# Editing a nanobody against a Sulfuricurvum cofactor biosynthesis protein

The surface covered by this nanobody consisted of a leucine-bearing helix face, the edge of a strand and neighbouring loops. It belonged to the dinitrogenase iron-molybdenum cofactor biosynthesis protein from Sulfuricurvum.

Target sequence: MHQRIVFPTNEHHGLLSKRDAHFGRANFYTVVKIGADGTIEDVAVVKNEGHKESGCGGAVENICALGADALIVSGIGGSPLKGFAQKGLSVYYDNTSFNVQQSLLAFLDKQLPKMQPEMSCSHH

Starting nanobody: QVQLVESGGGLVQVGGSLRLSCVVSGSVDDWLYIGWYRQAPGKRREMVADINIRGSKKYAGSVKGRFTISRDNAKKTSYLQMNNVKPEDTGVYYCRLVWDRIYWGQGTQVTVSS

The predicted pose of the binder on its target:
């Protein structure tokens, strides 16, 4: 069972926050802690202090430093996807949910596909 | 400002019934979960019942078949119907709302006497 799920977001409004398509350039990371029974135990918003000098590699390190077990994205390149895989962080795809709440429900219902490095290459 | 106001706690005899209410105030809609947690003296706060935005309900095993949770979105209220109460149901009952973040009520005492 995943314990910490990270959503890149444009806003700091917790579960109501609009999701950001660009995981590395998102203004915030909304972190949802889930208990073993699927109960939401915490909702935290972390400001993304990453700048251009951090690049995609910096974003991988920053997100992994949040203690994330899963990251929900609308898109991701091959290099950062491999970076997350090397750190043991699972990446899931969601290009339909507007906000964190919708995406979280889809994730908990196991409706989001897990991304593999080969999957990311098909989204040129 | 989001506020949760619990009511309906008090003294109840073993085997009796009690109904707790939690009214949500403020400009709040479409919340993901509303539910009830309890804390007995010397114990950790535990989930009792929870109901999500789609009406799916969860209960602690110790209360299944005895307690019923409901939500009335028009009244912004959650109810916990407690039937056939037992001494181990004694504790402070907290309303919990999951909206943009997690909100807690101040709690209402339930005391089950034999």
């Amino acid at each position: 069972m995943h314990q910490r799920i990270v959503f890149p977001t444009n806003e700091h409004h917790g579960l109501l926050s609009k999701r950001d398509a660009h995981f590395g350039r998102a203004n915030f990371y909304t972190v949802v802690k889930i208990g073993a029974d699927g109960t939401i135990e915490d909702v935290a918003v972390v400001k993304n202090e990453g700048h251009k000098e951090s690049g995609c590699g910096g974003a991988v390190e920053n997100i992994c430093a949040l203690g994330a077990d899963a990251l929900i994205v609308s898109g991701i390149g091959g290099s950062p996807l491999k970076g997350f895989a090397q750190k043991g962080l699972s990446v899931y795809y969601d290009n339909t949910s507007f906000n964190v709440q919708q995406s979280l429900l889809a994730f908990l219902d196991k409706q989001l596909p897990k991304m593999q490095p080969e999957m990311s290459c098909s989204h040129h | 400002q989001v506020q949760l106001v619990e009511s309906g706690g008090g003294l109840v005899q073993v085997g009796g019934s009690l109904r707790l209410s939690c009214v949500v105030s403020g400009s709040v809609d479409d919340w993901l979960y509303i539910g009830w947690y309890r804390q007995a003296p010397g114990k950790r706060r535990e989930m009792v019942a929870d109901i999500n935005i789609r009406g799916s309900k969860k209960y602690a095993g110790s209360v299944k078949g005895r307690f019923t949770i409901s939500r009335d979105n028009a009244k912004k209220t959650s109810y916990l119907q407690m039937n056939n109460v037992k001494p181990e149901d004694t504790g402070v009952y907290y309303c919990r709302l999951v909206w943009d973040r997690i909100y807690w009520g101040q709690g209402t005492q339930v005391t089950v006497s034999s």

Structures and binding outcomes alike were computed, and none was measured. Numbering runs sequentially along each chain and follows no antibody scheme. Each step edited the best design so far, the incumbent, and was compared with it.

## Step 1: D30N

Consider D30N in CDR1, which improved predicted binding and was carried forward. Both aspartate and asparagine hydrogen-bonded through their backbone to target Q101. Removing a negative charge may have helped, but the unchanged contact did not explain the gain.

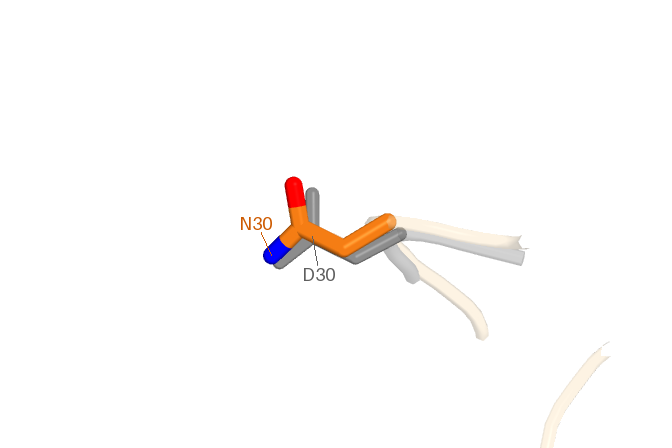
D30N is shown with the old side chain gray and the new one orange; target residues, blue in close-ups, are too distant to appear here. Here and below, any dashes link polar atoms that lie close in one sampled model; the discussion ignores those that don't recur across predictions.

## Step 2: Y33R

In terms of predicted binding, Y33R in CDR1 was a large setback from the incumbent and was dropped. Arginine lay against target I40 as tyrosine had, and binder L32 and V98 also gained contact with I40. These contacts offered no reason for the loss.

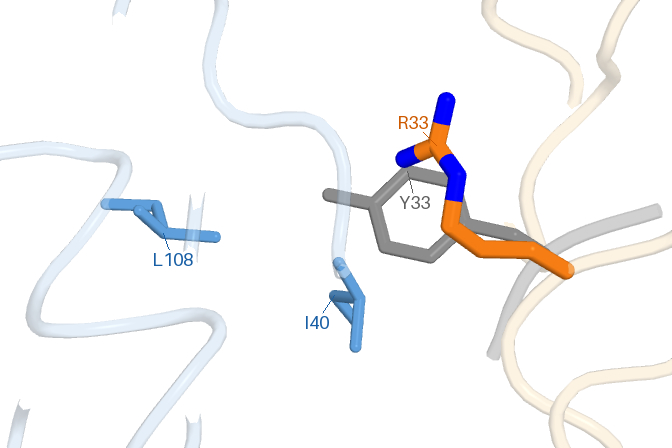
Y33R is shown with target I40 and L108.

## Step 3: K58L

The predicted outcome of K58L in CDR2 was a less stable complex, so lysine stayed. It had donated a hydrogen bond to the backbone of target D37, whereas leucine only grazed D37 and G38. A hydrocarbon side chain cannot make that bond, and new packing between binder M47 and target T39 apparently did not compensate.

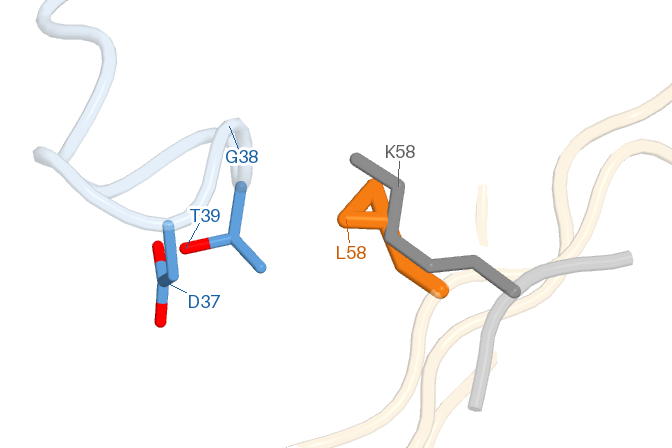
K58L is shown with target D37, G38 and T39.

## Step 4: N52A

The N52A edit in CDR2 seemed to hurt modelled binding and was discarded. Asparagine had only brushed target L105, and alanine made no consistent contact. However, binder R54 lost both its packing against L105 and its salt bridge to target D109, suggesting that N52 helped position this neighbour.

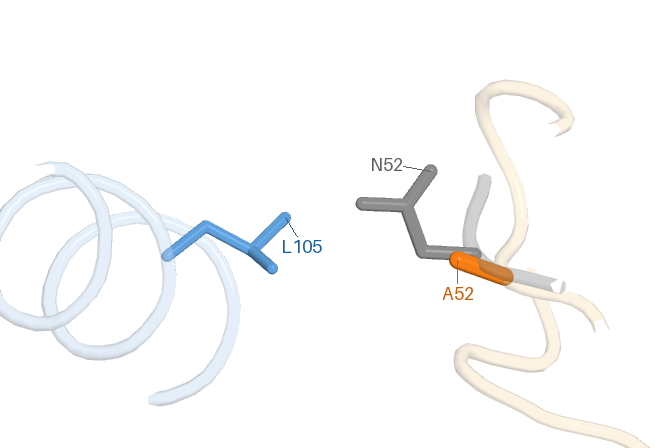
N52A is shown with target L105.

## Step 5: Y33H

With Y33H, the nanobody was expected to bind about as before, and the incumbent stood. The smaller ring kept only marginal contact with target I40, while binder L32 and V98 settled against that residue. These changes may have offset each other.

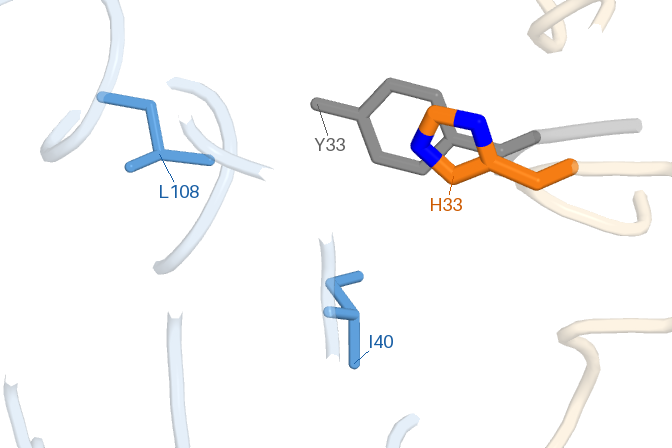
Y33H is shown with target I40 and L108.

## Step 6: R54F

For the R54F variant in CDR2, predicted affinity declined sharply, and arginine was retained. Phenylalanine still rested on target L105 but could not form the salt bridge to D109. Arginine probably suited this part of the helix because it offered both a hydrocarbon stem for the leucine and a positive tip for the aspartate.

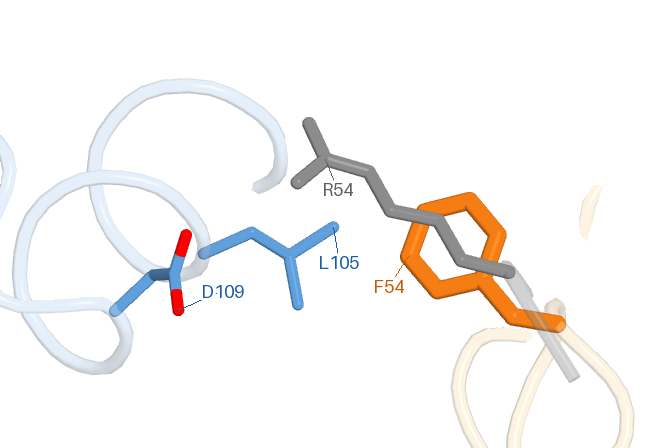
R54F is shown with target L105 and D109.

## Step 7: R96H and I102V

Consider R96H with I102V, a CDR3 pair that improved predicted binding and joined D30N in the incumbent. Histidine preserved arginine's hydrogen bond to the backbone of target I40, and valine preserved isoleucine's packing against I40, E41 and D42.

The new contacts lay elsewhere. Binder L32 reached target L104, and framework Y37 both hydrogen-bonded to and leaned against target T39. Smaller side chains may have let the nanobody sit closer, though neither edit could be credited alone.

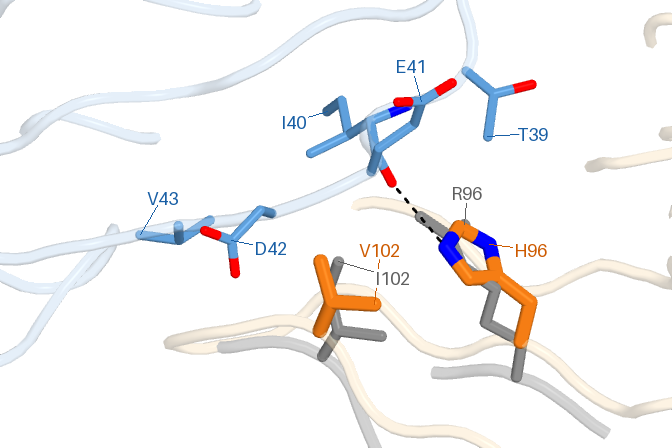
R96H and I102V are shown with target T39 through V43.

## Step 8: V102R

In terms of computed binding, V102R fell far behind the incumbent and was rejected. Arginine contacted target E41 and hydrogen-bonded to its backbone, but gave up valine's packing against I40 and D42. The recent gains at binder L32 and Y37 vanished too. Although a positive charge might seem apt beside acidic residues, a compact fit appeared to matter more.

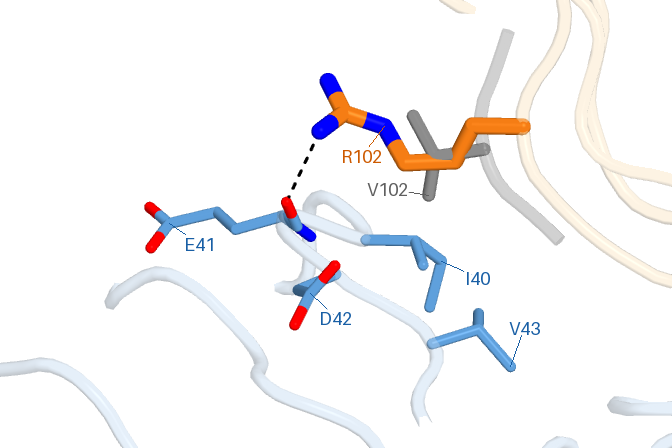
V102R is shown with target I40 through V43.

## Step 9: N30W and I53Y

The predicted outcome of N30W with I53Y was a greatly destabilized complex, and neither edit was kept. In the incumbent, N30 had bonded through its backbone to target Q101, while I53 in CDR2 skimmed Q101 and L105. The variant could not be placed reliably on the target. Two large rings may have crowded the helix, but their separate effects were unknown.

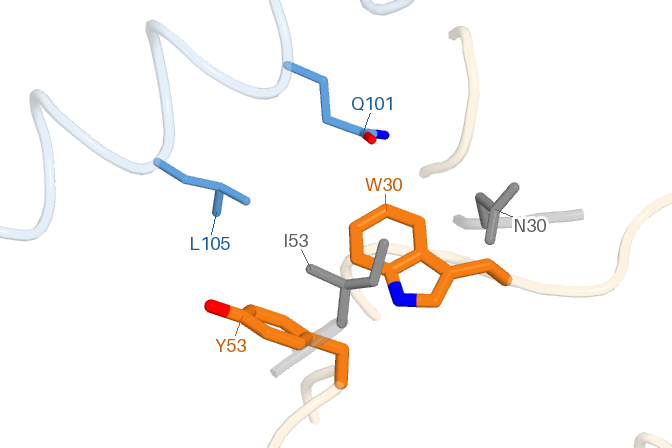
N30W and I53Y are shown with target Q101 and L105.

## Step 10: I53S

The I53S edit seemed to hurt predicted binding badly, so isoleucine remained. The serine variant had no dependable bound arrangement, which isoleucine's faint contacts with target Q101 and L105 hardly explained. Its branched hydrophobic side chain may instead have supported the binder's own loops.

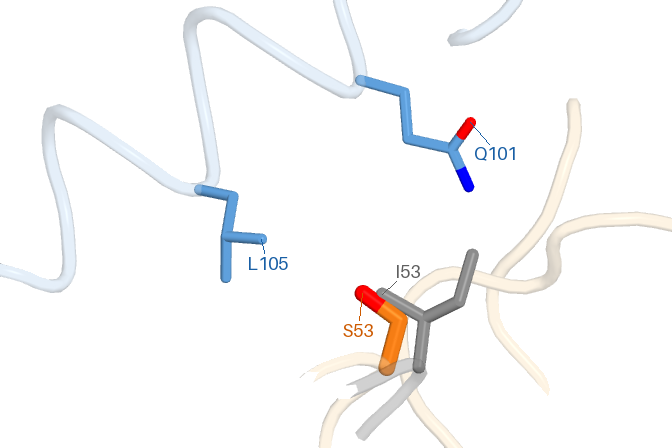
I53S is shown with target Q101 and L105.

## Step 11: R54K

With R54K, the nanobody was expected to bind less avidly, and the edit was set aside. Lysine kept both the packing against target L105 and the salt bridge to D109, so no lost contact accounted for the decline. Arginine's flat guanidinium group may have met the carboxylate with better geometry.

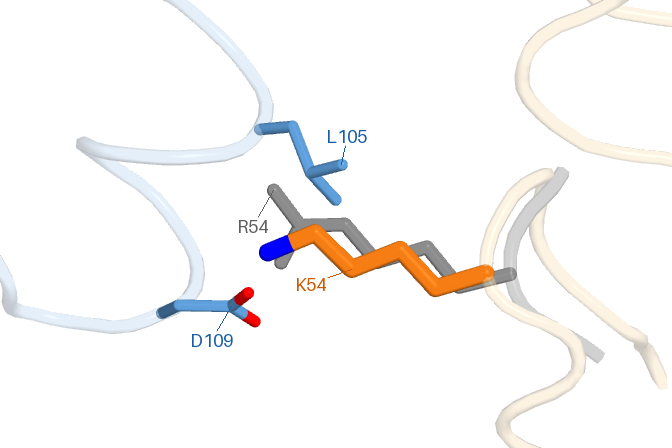
R54K is shown with target L105 and D109.

## Step 12: L32T and H96M

For the variant with L32T and H96M, computed affinity declined steeply, and the incumbent stood. L32 in CDR1 had nestled against target Q101, L104 and L105, and H96 had hydrogen-bonded to the I40 backbone. The new contacts were too uncertain to read. Threonine offers less hydrophobic surface and methionine lacks histidine's hydrogen-bond donor, so either or both could have been responsible.

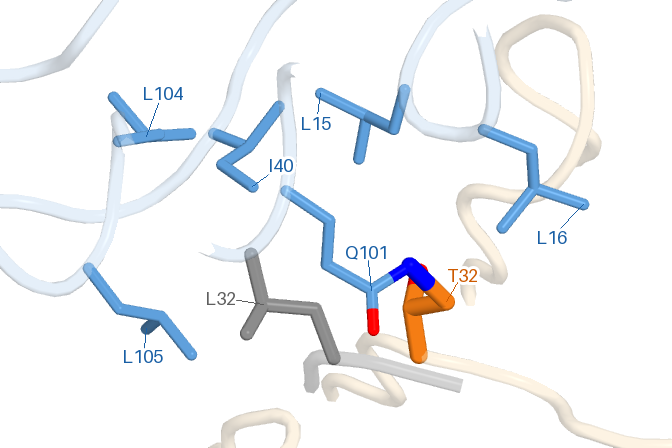
L32T is shown with target L15, L16, I40, Q101, L104 and L105.

## Step 13: L32I and I53V

Consider L32I with I53V, which worsened predicted binding and was not adopted. I32 kept target Q101 and L105 but traded L104 for L15. V53 retained only a light touch on L105, and binder R54 lost its packing there. Both edits preserved hydrophobic character, so the loss suggested that shape also mattered along the helix.

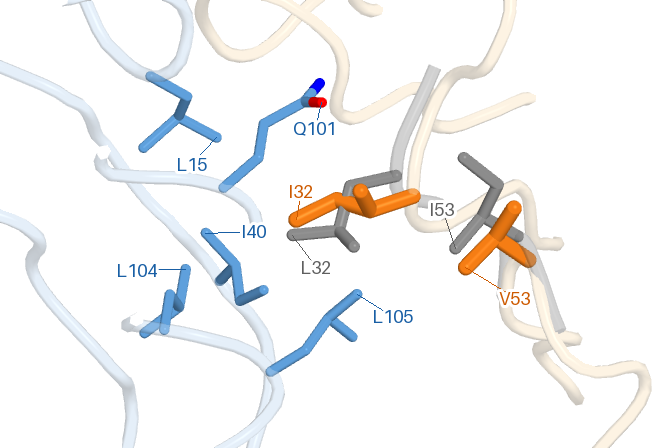
L32I and I53V are shown with target L15, I40, Q101, L104 and L105.

## Step 14: L32N

In terms of modelled binding, L32N was a long way behind the incumbent and was discarded. Leucine's fit against target Q101, L104 and L105 gave way to a complex with no trustworthy geometry. Asparagine is roughly leucine's size, so the likely problem was placing a polar amide among hydrophobic side chains.

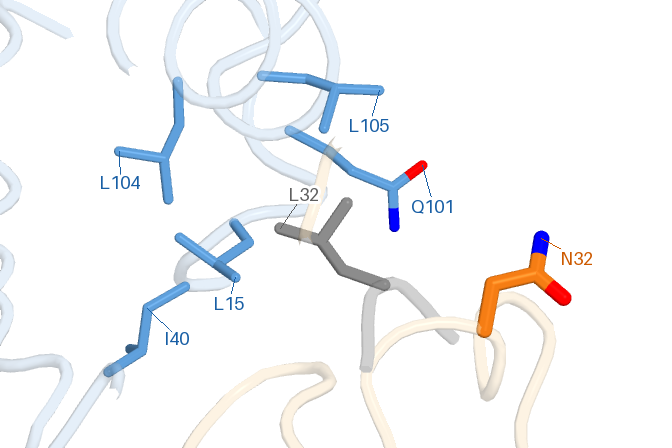
L32N, laid onto the earlier design's pose, is shown with target L15, I40, Q101, L104 and L105.

## Step 15: L32W and R101Y

The predicted outcome of L32W with R101Y was a much less stable complex, and both edits were dropped. Tryptophan kept leucine's partners and added target L15 and I40. In CDR3, R101 had scarcely reached target V43, whereas tyrosine hydrogen-bonded to the backbones of H12 and G14 and lay against H13, G14, V43 and V45.

Meanwhile, binder N30 lost its bond to target Q101, and R54 lost its packing against L105. The added bulk may have shifted the nanobody on the helix at a cost the new contacts could not repay.

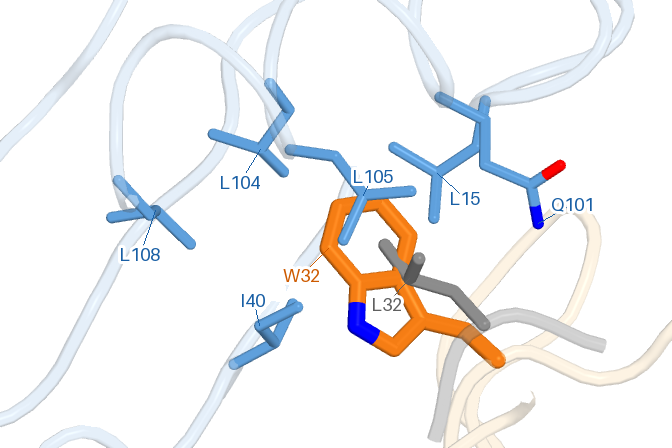
L32W is shown with target L15, I40, Q101, L104, L105 and L108.

## Step 16: Y33R

This time the Y33R edit seemed to help predicted binding, and it entered the incumbent. Arginine kept tyrosine's contact with target I40 and added a hydrogen bond to the backbone of G38. That bond had been absent in step 2, when the same edit fared very poorly. The two backgrounds differed only by R96H and I102V, which may have brought the target loop within arginine's reach.

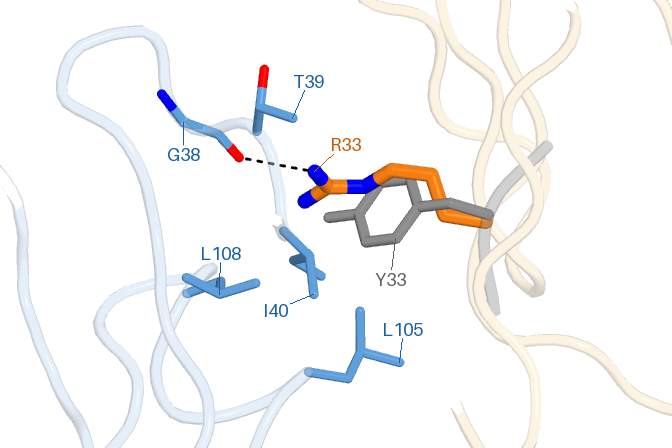
Y33R is shown with target G38, T39, I40, L105 and L108.

## Step 17: L32D and R54Y

With L32D and R54Y, the nanobody was expected to bind far less avidly, and neither edit was retained. No reliable placement emerged. Aspartate would put a charge where leucine had met target L104 and L105, and tyrosine could not replace arginine's salt bridge to D109. Either could have contributed.

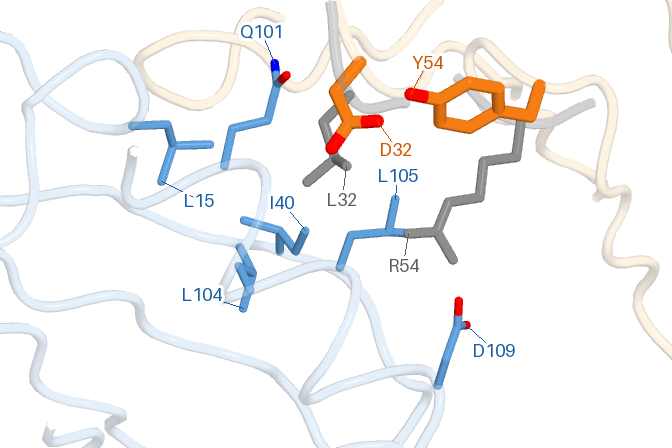
L32D and R54Y, laid onto the earlier design's pose, are shown with target L15, I40, Q101, L104, L105 and D109.

## The resulting design

The best design came from step 16 and carried D30N, Y33R, R96H and I102V. Its predicted binding was far better than the starting nanobody's, and its interface was modelled with confidence.

Final nanobody: QVQLVESGGGLVQVGGSLRLSCVVSGSVDNWLRIGWYRQAPGKRREMVADINIRGSKKYAGSVKGRFTISRDNAKKTSYLQMNNVKPEDTGVYYCHLVWDRVYWGQGTQVTVSS

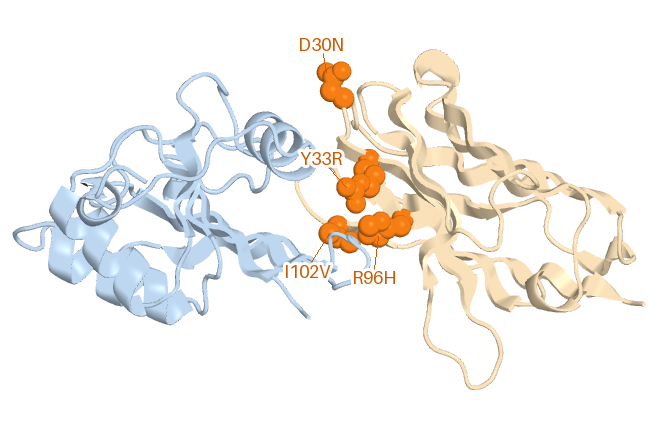
The final complex is shown with the target pale blue, the binder pale orange and the side chains that differ from the start as orange spheres.

## What this target wants from a binder

Along the helix, the predictions favored leucine at binder position 32 against target Q101, L104 and L105, and arginine at 54 spanning L105 and D109. They preferred neutral asparagine to aspartate at 30, and favored keeping N52 and I53, probably as supports.

At the target's loop and strand, they favored hydrogen-bonding side chains: binder R33 to G38, Y37 to T39 and H96 to I40. Compact V102, introduced together with H96, covered target I40 through D42, and lysine was preferred to leucine at 58. Binder V98 rested on I40, W99 and D100 rested on L16, and D100 paired backbones with L15, though no edit tested these positions.

The predictions argued against polar replacements at 32 and 53, loss of arginine at 54, a long charged side chain at 102, and bulky combinations that gained contacts at the helix's expense. They also favored retrying a rejected edit once its surroundings had changed.